# Designing a minibinder for a TetR family regulator

The target, a TetR family transcriptional regulator C-terminal domain-containing protein from an unclassified Curtobacterium: SLASSADTSVDGADYYRSAYRRFRETIRAGLTADVRDGREPATMDPVRGAKQLLALYDGLRLQSLLTADTDVVDEFDRAATRMRRGWSEQYEQPTYWDIPIAPRT

The starting binder, 75 residues long: MSLREVRELFRRVTGLPDAVFAQLRLLVIASGAYQASSLVDQFIRVLDSFSPEELQRRFGSDGMERFKEALRRAR

A model of the two together, with the target as the first chain:
């Protein structure tokens, strides 16, 4: 319902867009400070991290509104904690799904 | 204090929805506060990073200041 025009004006939609951008920027700034202060590796991308954390939150919030069995707090905490811990590891694209079947004979 | 207990305190003190508490948890995870030794300290550090005016603007109530004070009492 947040995407529809407000009954007062287009200003309602602008308000929500601005609030969304500010929230994502707050997340990005926190992650940037983490990299600067050495709490995250220099290879962690704060812009990507903010997008991913917010996407996770948005998706779980939607599920919590549409299903009775999705607890946004518990699900977000679990998934985001795992995501955060993984940022200290450098991403390597998996190669074991690409291992060719060795020919015989 | 467990995340469930901190969440219950949040509900009681602020009356705000769980989605707002999840936003605070997101901010903890997206900051150095995540490395504090207890959940109470993690949330205090995040809330301390905002001025009282900013807390009211973002979350719309004096409840957030009361939550911060309640966390301090719970240590």

The site is mostly helical. Target residues Phe23, Ile27, Tyr57 and Phe76 form a nonpolar surface, with charged residues such as Asp34, Asp71, Asp77 and Arg84 around it. The binder's second helix lies across it, flanked by the first helix and a loop.

All structures and outcomes here are computed, and none has been checked by experiment. Each trial is compared with the parent sequence, the best design up to that point.

## The second helix and its neighbors

Trial 1. What do glutamate in place of Ala19 and tyrosine in place of Ala22 do?

Result: The variant ranks lower. In the parent, Ala19 rests against target Arg61 and hydrogen-bonds through its backbone to Tyr57, while Ala22 nestles among target Tyr57, Val72 and Val73. The variant cannot be placed reliably. Crowding is plausible, but either edit could be responsible.

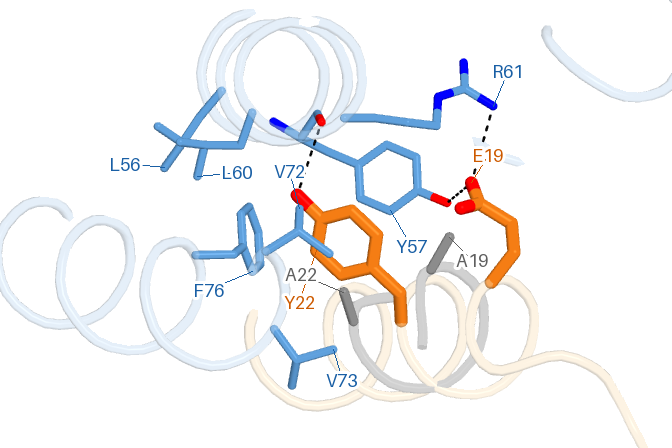
Glutamate in place of Ala19 and tyrosine in place of Ala22 near target Tyr57, Arg61 and Val72, with old side chains gray, new ones orange and target residues blue. Here and below, any dashes link polar atoms that lie close in one sampled model; the text follows the consensus of the predictions, so the two can differ.

Trial 2. How does serine in place of Leu26 fare?

Result: It is predicted to bind far worse. Leu26 sits mid-helix against target Phe23, Ile27, Tyr57 and Phe76. Small, polar serine probably leaves that greasy hollow unfilled, and no dependable binding arrangement emerges.

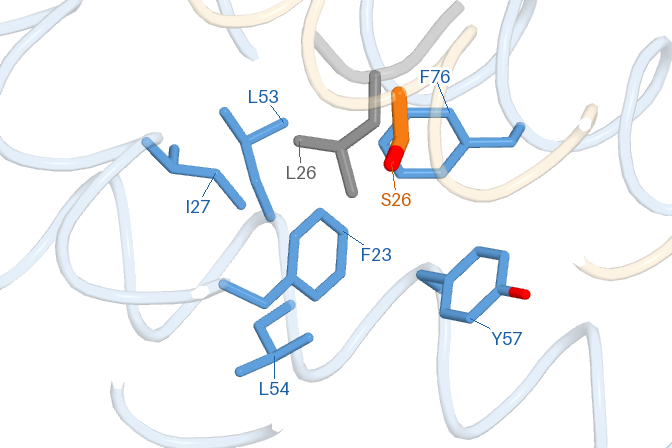
Serine in place of Leu26, with target Phe23, Ile27, Tyr57 and Phe76.

Trial 3. What about tyrosine in place of Arg25?

Result: This ranks higher and becomes the parent sequence. Arg25 makes a salt bridge with target Asp77. Tyrosine hydrogen-bonds to the same aspartate and also lies against target Phe76, so it likely serves both the polar and nonpolar sides of this spot. Binder Ile29 shifts too, gaining target Phe76 but losing Ala80 and a backbone hydrogen bond to Arg84.

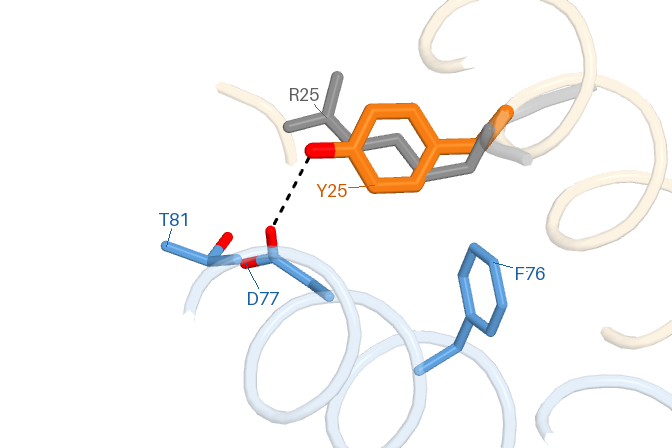
Tyrosine in place of Arg25, with target Phe76, Asp77 and Thr81.

Trial 4. What happens with methionine in place of Arg7?

Result: Predicted binding weakens sharply. From the first helix, Arg7 pairs with target Asp71 and leans on Val73. The methionine variant has no trustworthy placement, perhaps because this acidic edge prefers a positive neighbor.

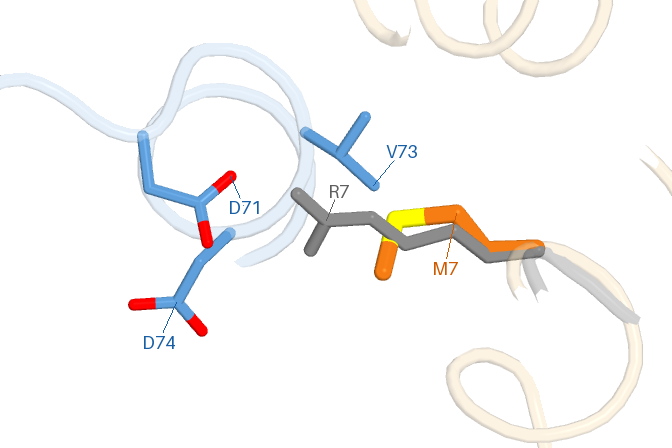
Methionine in place of Arg7, overlaid on the earlier design's pose, with target Asp71, Val73 and Asp74.

Trial 5. How do glutamate in place of Ile29 and valine in place of Arg58 compare?

Result: Together they rank far lower. Ile29 contacts target Phe76 and Arg84. Glutamate forms a salt bridge with Arg84, but gives up Phe76 and brings negative charge near target Asp77, probably a poor trade. Position 58, in the fourth helix, only grazes the target with either side chain.

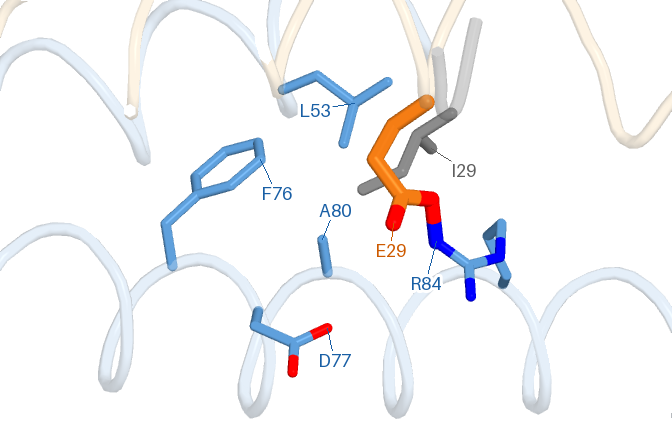
Glutamate in place of Ile29, with target Phe76, Asp77 and Arg84.

Trial 6. And phenylalanine in place of Ile29, with leucine in place of Arg58?

Result: The pair is predicted to bind better and is carried forward. Phe29 trades contact with target Phe76 for Leu53, Ala80 and Thr81, stays against Arg84 and regains the backbone hydrogen bond to it. Leu58 just brushes target Phe23, and binder Phe50 gains target Thr26. The ring's wider reach is a plausible explanation, though neither edit is tested alone.

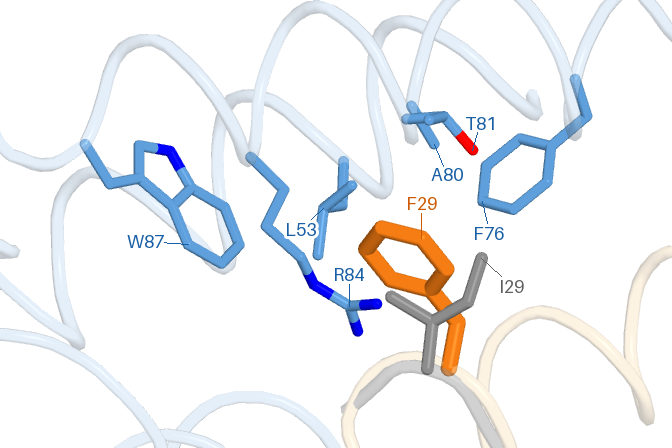
Phenylalanine in place of Ile29, with target Leu53, Ala80, Thr81 and Arg84.

## The loop and the helical face

Trial 7. What follows from tyrosine in place of Gly32 and glutamate in place of Ala33?

Result: The design ranks much lower. Gly32, in the loop after the second helix, makes a backbone hydrogen bond to target Arg39. That bond disappears, both new side chains merely skim the target, and binder Ala30 loses target Leu31. The loop may need glycine's flexibility.

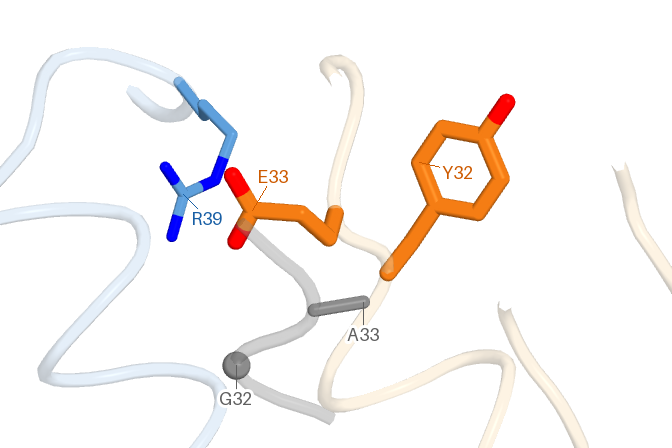
Tyrosine in place of Gly32 and glutamate in place of Ala33 near target Arg39, with the old binder overlaid on the new pose.

Trial 8. What do leucine in place of Asp18 and valine in place of Leu27 bring?

Result: They are predicted to weaken binding greatly. Leu18 settles against target Val72 and Val73, which aspartate only grazes. Val27 keeps target Phe23 but loses the Thr26 contact that leucine makes. Valine's shorter reach and weaker helix preference may contribute, but the contacts do not explain so large a drop.

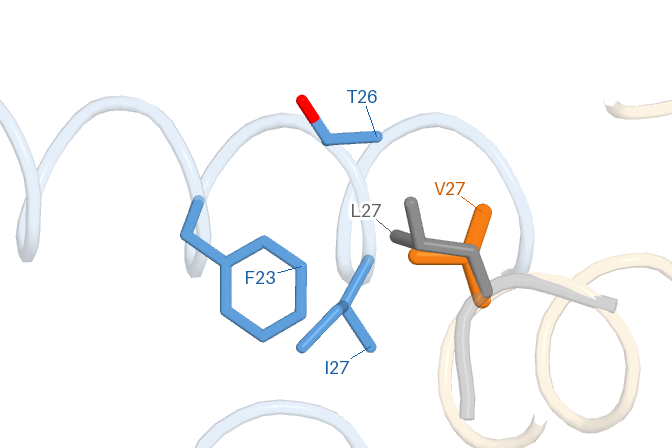
Valine in place of Leu27, with target Phe23, Thr26 and Ile27.

Trial 9. How about lysine in place of Tyr25 and leucine in place of Ser31?

Result: The variant is predicted to bind much worse. Lys25 still touches target Phe76 and replaces the hydrogen bond to Asp77 with a salt bridge, but a flexible chain may cover this patch less well than a ring. Loop position 31 stays marginal, and binder Ala30 loses target Leu31.

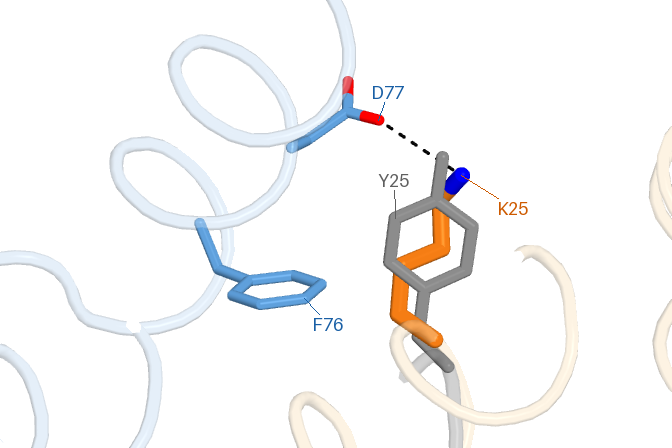
Lysine in place of Tyr25, with target Phe76 and Asp77.

Trial 10. What comes of glutamate in place of Arg12 and arginine in place of Tyr25?

Result: This pair ranks lower. Position 12, in the first helix, has no lasting target contact either way. Arg25 recovers its salt bridge with target Asp77 but loses Phe76, and binder Phe29 slips from target Leu53 to Phe76. This agrees with the preference for tyrosine in trial 3.

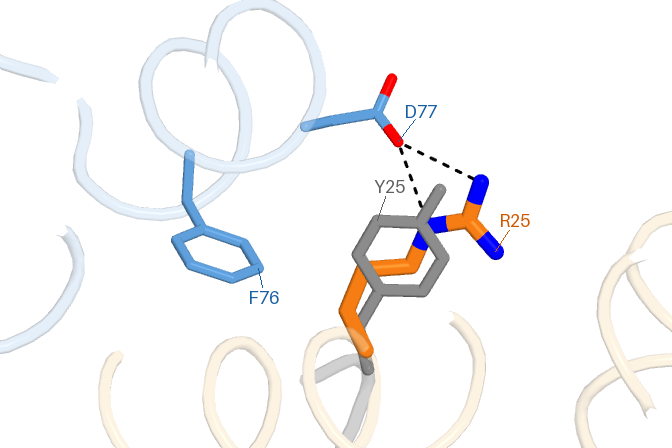
Arginine in place of Tyr25, with target Phe76 and Asp77.

Trial 11. What is the effect of methionine in place of Ala30 and aspartate in place of Ala33?

Result: Predicted binding is far weaker. Ala30, ending the second helix, touches target Leu31 and shares a backbone hydrogen bond with it. Methionine also reaches target Ile27, Leu53 and Arg84, but that bond goes, and binder Phe29 loses Leu53. The longer chain may displace its neighbor. Asp33 loses alanine's faint target contacts.

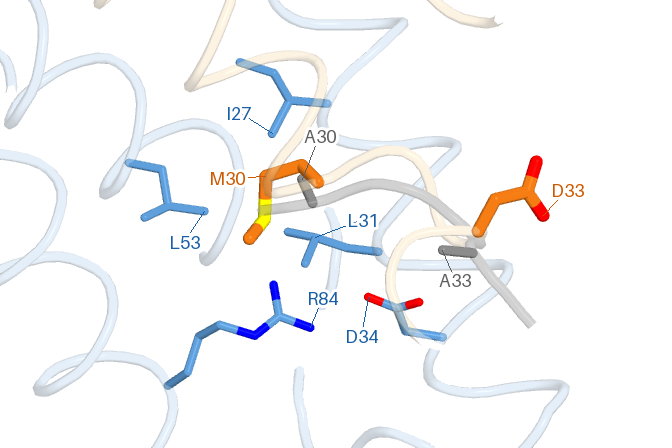
Methionine in place of Ala30 and aspartate in place of Ala33, with target Ile27, Leu31, Leu53 and Arg84.

## The rim and the end of the second helix

Trial 12. How do lysine in place of Arg7 and arginine in place of Gln35 fare?

Result: The design ranks higher and becomes the parent sequence. Lys7 keeps its positive charge and its contact with target Val73, but lacks the salt bridge to Asp71. In the loop, where Gln35 has no lasting partner, Arg35 pairs with target Glu40, though it also nears the like-charged Arg84. Binder Leu3 gains target Val73. Either edit could supply the gain.

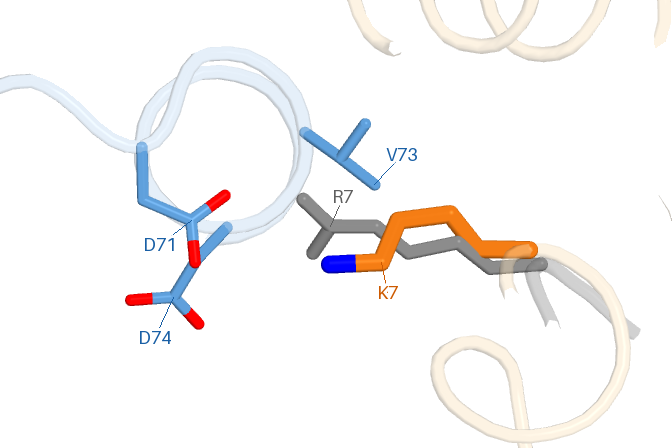
Lysine in place of Arg7, with target Asp71, Val73 and Asp74.

Trial 13. What about histidine in place of Leu3 and valine in place of Ala19?

Result: They are predicted to bind worse. In the first helix, Leu3 touches target Val73 and Asp77, whereas histidine keeps only Asp77. Val19 retains alanine's contacts with target Tyr57 and Arg61. The lost nonpolar contact is one possible cause.

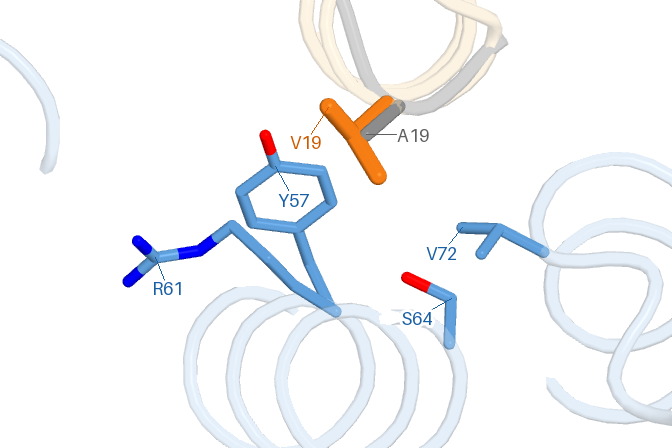
Valine in place of Ala19, with target Tyr57, Arg61 and Val72.

Trial 14. What happens with histidine in place of Ala30 and lysine in place of Ser31?

Result: The ranking falls steeply. His30 adds target Gly30 to alanine's contacts with Ile27 and Leu31, while position 31 stays peripheral. Binder Gly32 loses a backbone hydrogen bond to target Asp34, and binder Arg35 loses its salt bridge. The added bulk may push the loop out of position.

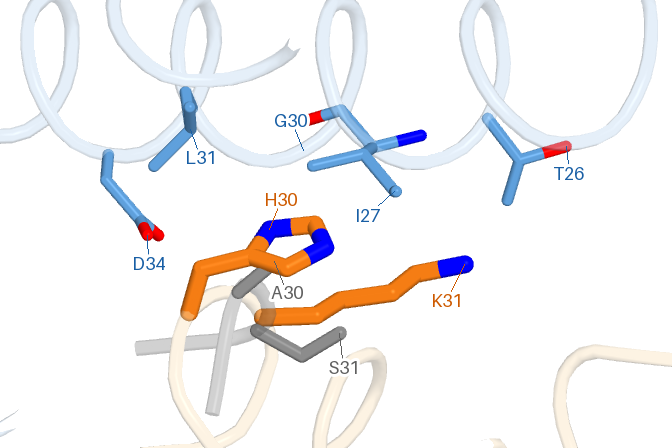
Histidine in place of Ala30 and lysine in place of Ser31, with target Ile27, Gly30, Leu31 and Asp34.

Trial 15. What do arginine in place of Lys7 and phenylalanine in place of Gln23 do?

Result: The combination is predicted to weaken binding greatly. Arg7 restores the salt bridge with target Asp71. The new phenylalanine keeps glutamine's contacts with target Phe23 and Tyr57 and adds target Leu2. Binder Leu3 loses target Val73, but the contacts offer little else to explain the drop.

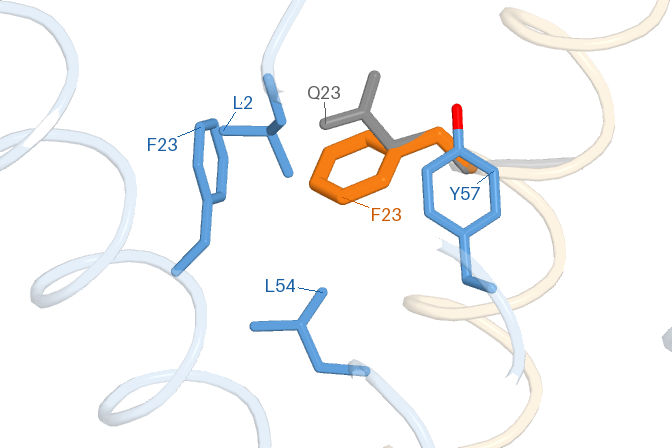
Phenylalanine in place of Gln23, with target Leu2, Phe23 and Tyr57.

Trial 16. And histidine in place of Leu3, with arginine in place of Lys7?

Result: This ranks far lower. Arg7 again pairs with target Asp71, while His3 only brushes target Val73 and Asp77. The salt bridge apparently cannot make up for the looser fit of the first helix.

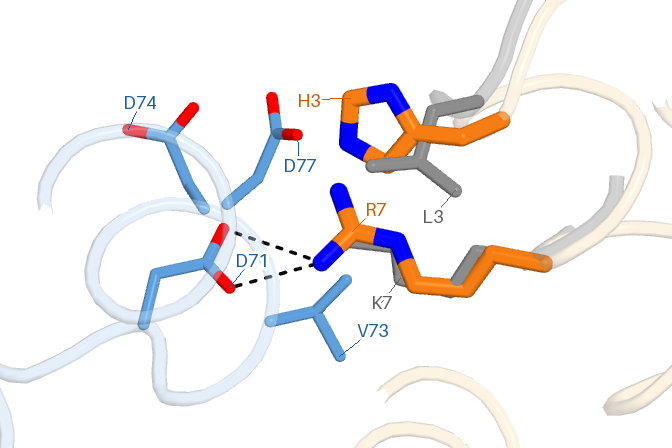
Histidine in place of Leu3 and arginine in place of Lys7, with target Asp71, Val73 and Asp77.

Trial 17. How do leucine in place of Phe29 and glutamine in place of Arg35 compare?

Result: They are predicted to bind far worse. Leu29 meets only target Phe76, giving up the ring's contacts with Leu53, Ala80, Thr81 and Arg84. Gln35 loses the salt bridge with target Glu40. Both losses may matter.

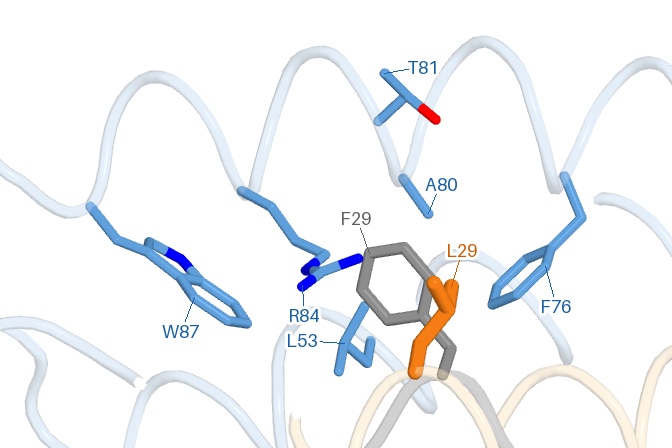
Leucine in place of Phe29, with target Leu53, Phe76, Ala80 and Arg84.

Trial 18. What about leucine in place of Phe29 with histidine in place of Ser31?

Result: The variant ranks lower. Leu29 touches target Phe76 and Arg84 but misses Leu53, Ala80 and Thr81, and His31, like serine, hardly engages the target. The drop is smaller than in trial 17, which suggests that Arg35 helps, although position 31 also differs.

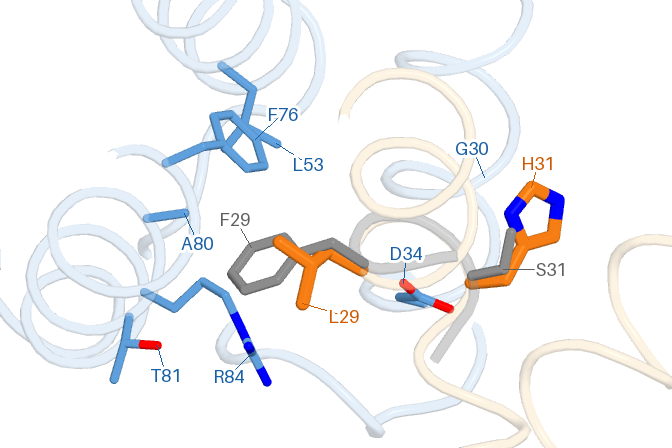
Leucine in place of Phe29 and histidine in place of Ser31, with target Asp34, Leu53, Phe76 and Arg84.

## The whole interface

The best design comes from trial 12 and carries the edits Lys7, Tyr25, Phe29, Arg35 and Leu58. It ranks far higher than the start, and its interface is predicted with confidence.

Its sequence: MSLREVKELFRRVTGLPDAVFAQLYLLVFASGAYRASSLVDQFIRVLDSFSPEELQRLFGSDGMERFKEALRRAR

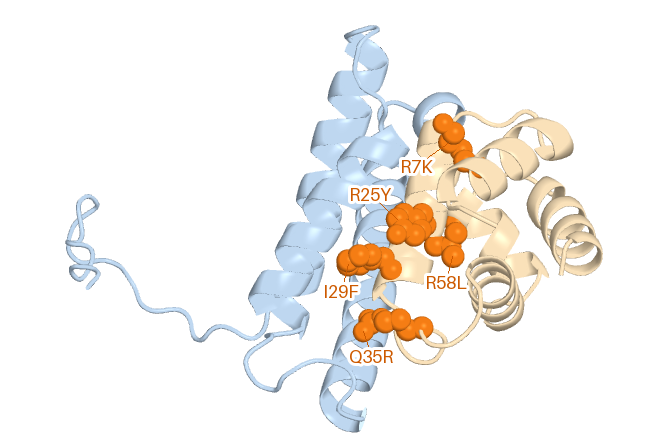
The final complex, with the target pale blue, the binder pale orange and side chains that differ from the start as orange spheres.

The predictions favor an interface carried by the binder's second helix. Leu26 fills the hollow by target Ile27, Tyr57 and Phe76, and Tyr25 serves both Phe76 and Asp77, each supported by a single-edit trial. Paired edits point to an aromatic ring at 29 between target Leu53 and Arg84, leucines at 3 and 27, and small residues at 19, 22, 30 and 32. At the rim, they favor a positive side chain at 7, with lysine in the best design, and Arg35 facing target Glu40.

The predictions argue against a small polar residue at 26, an acid at 29 and bulk where the helix turns into the loop. They also caution against trading a good nonpolar fit for a salt bridge: several variants gain one and still rank lower.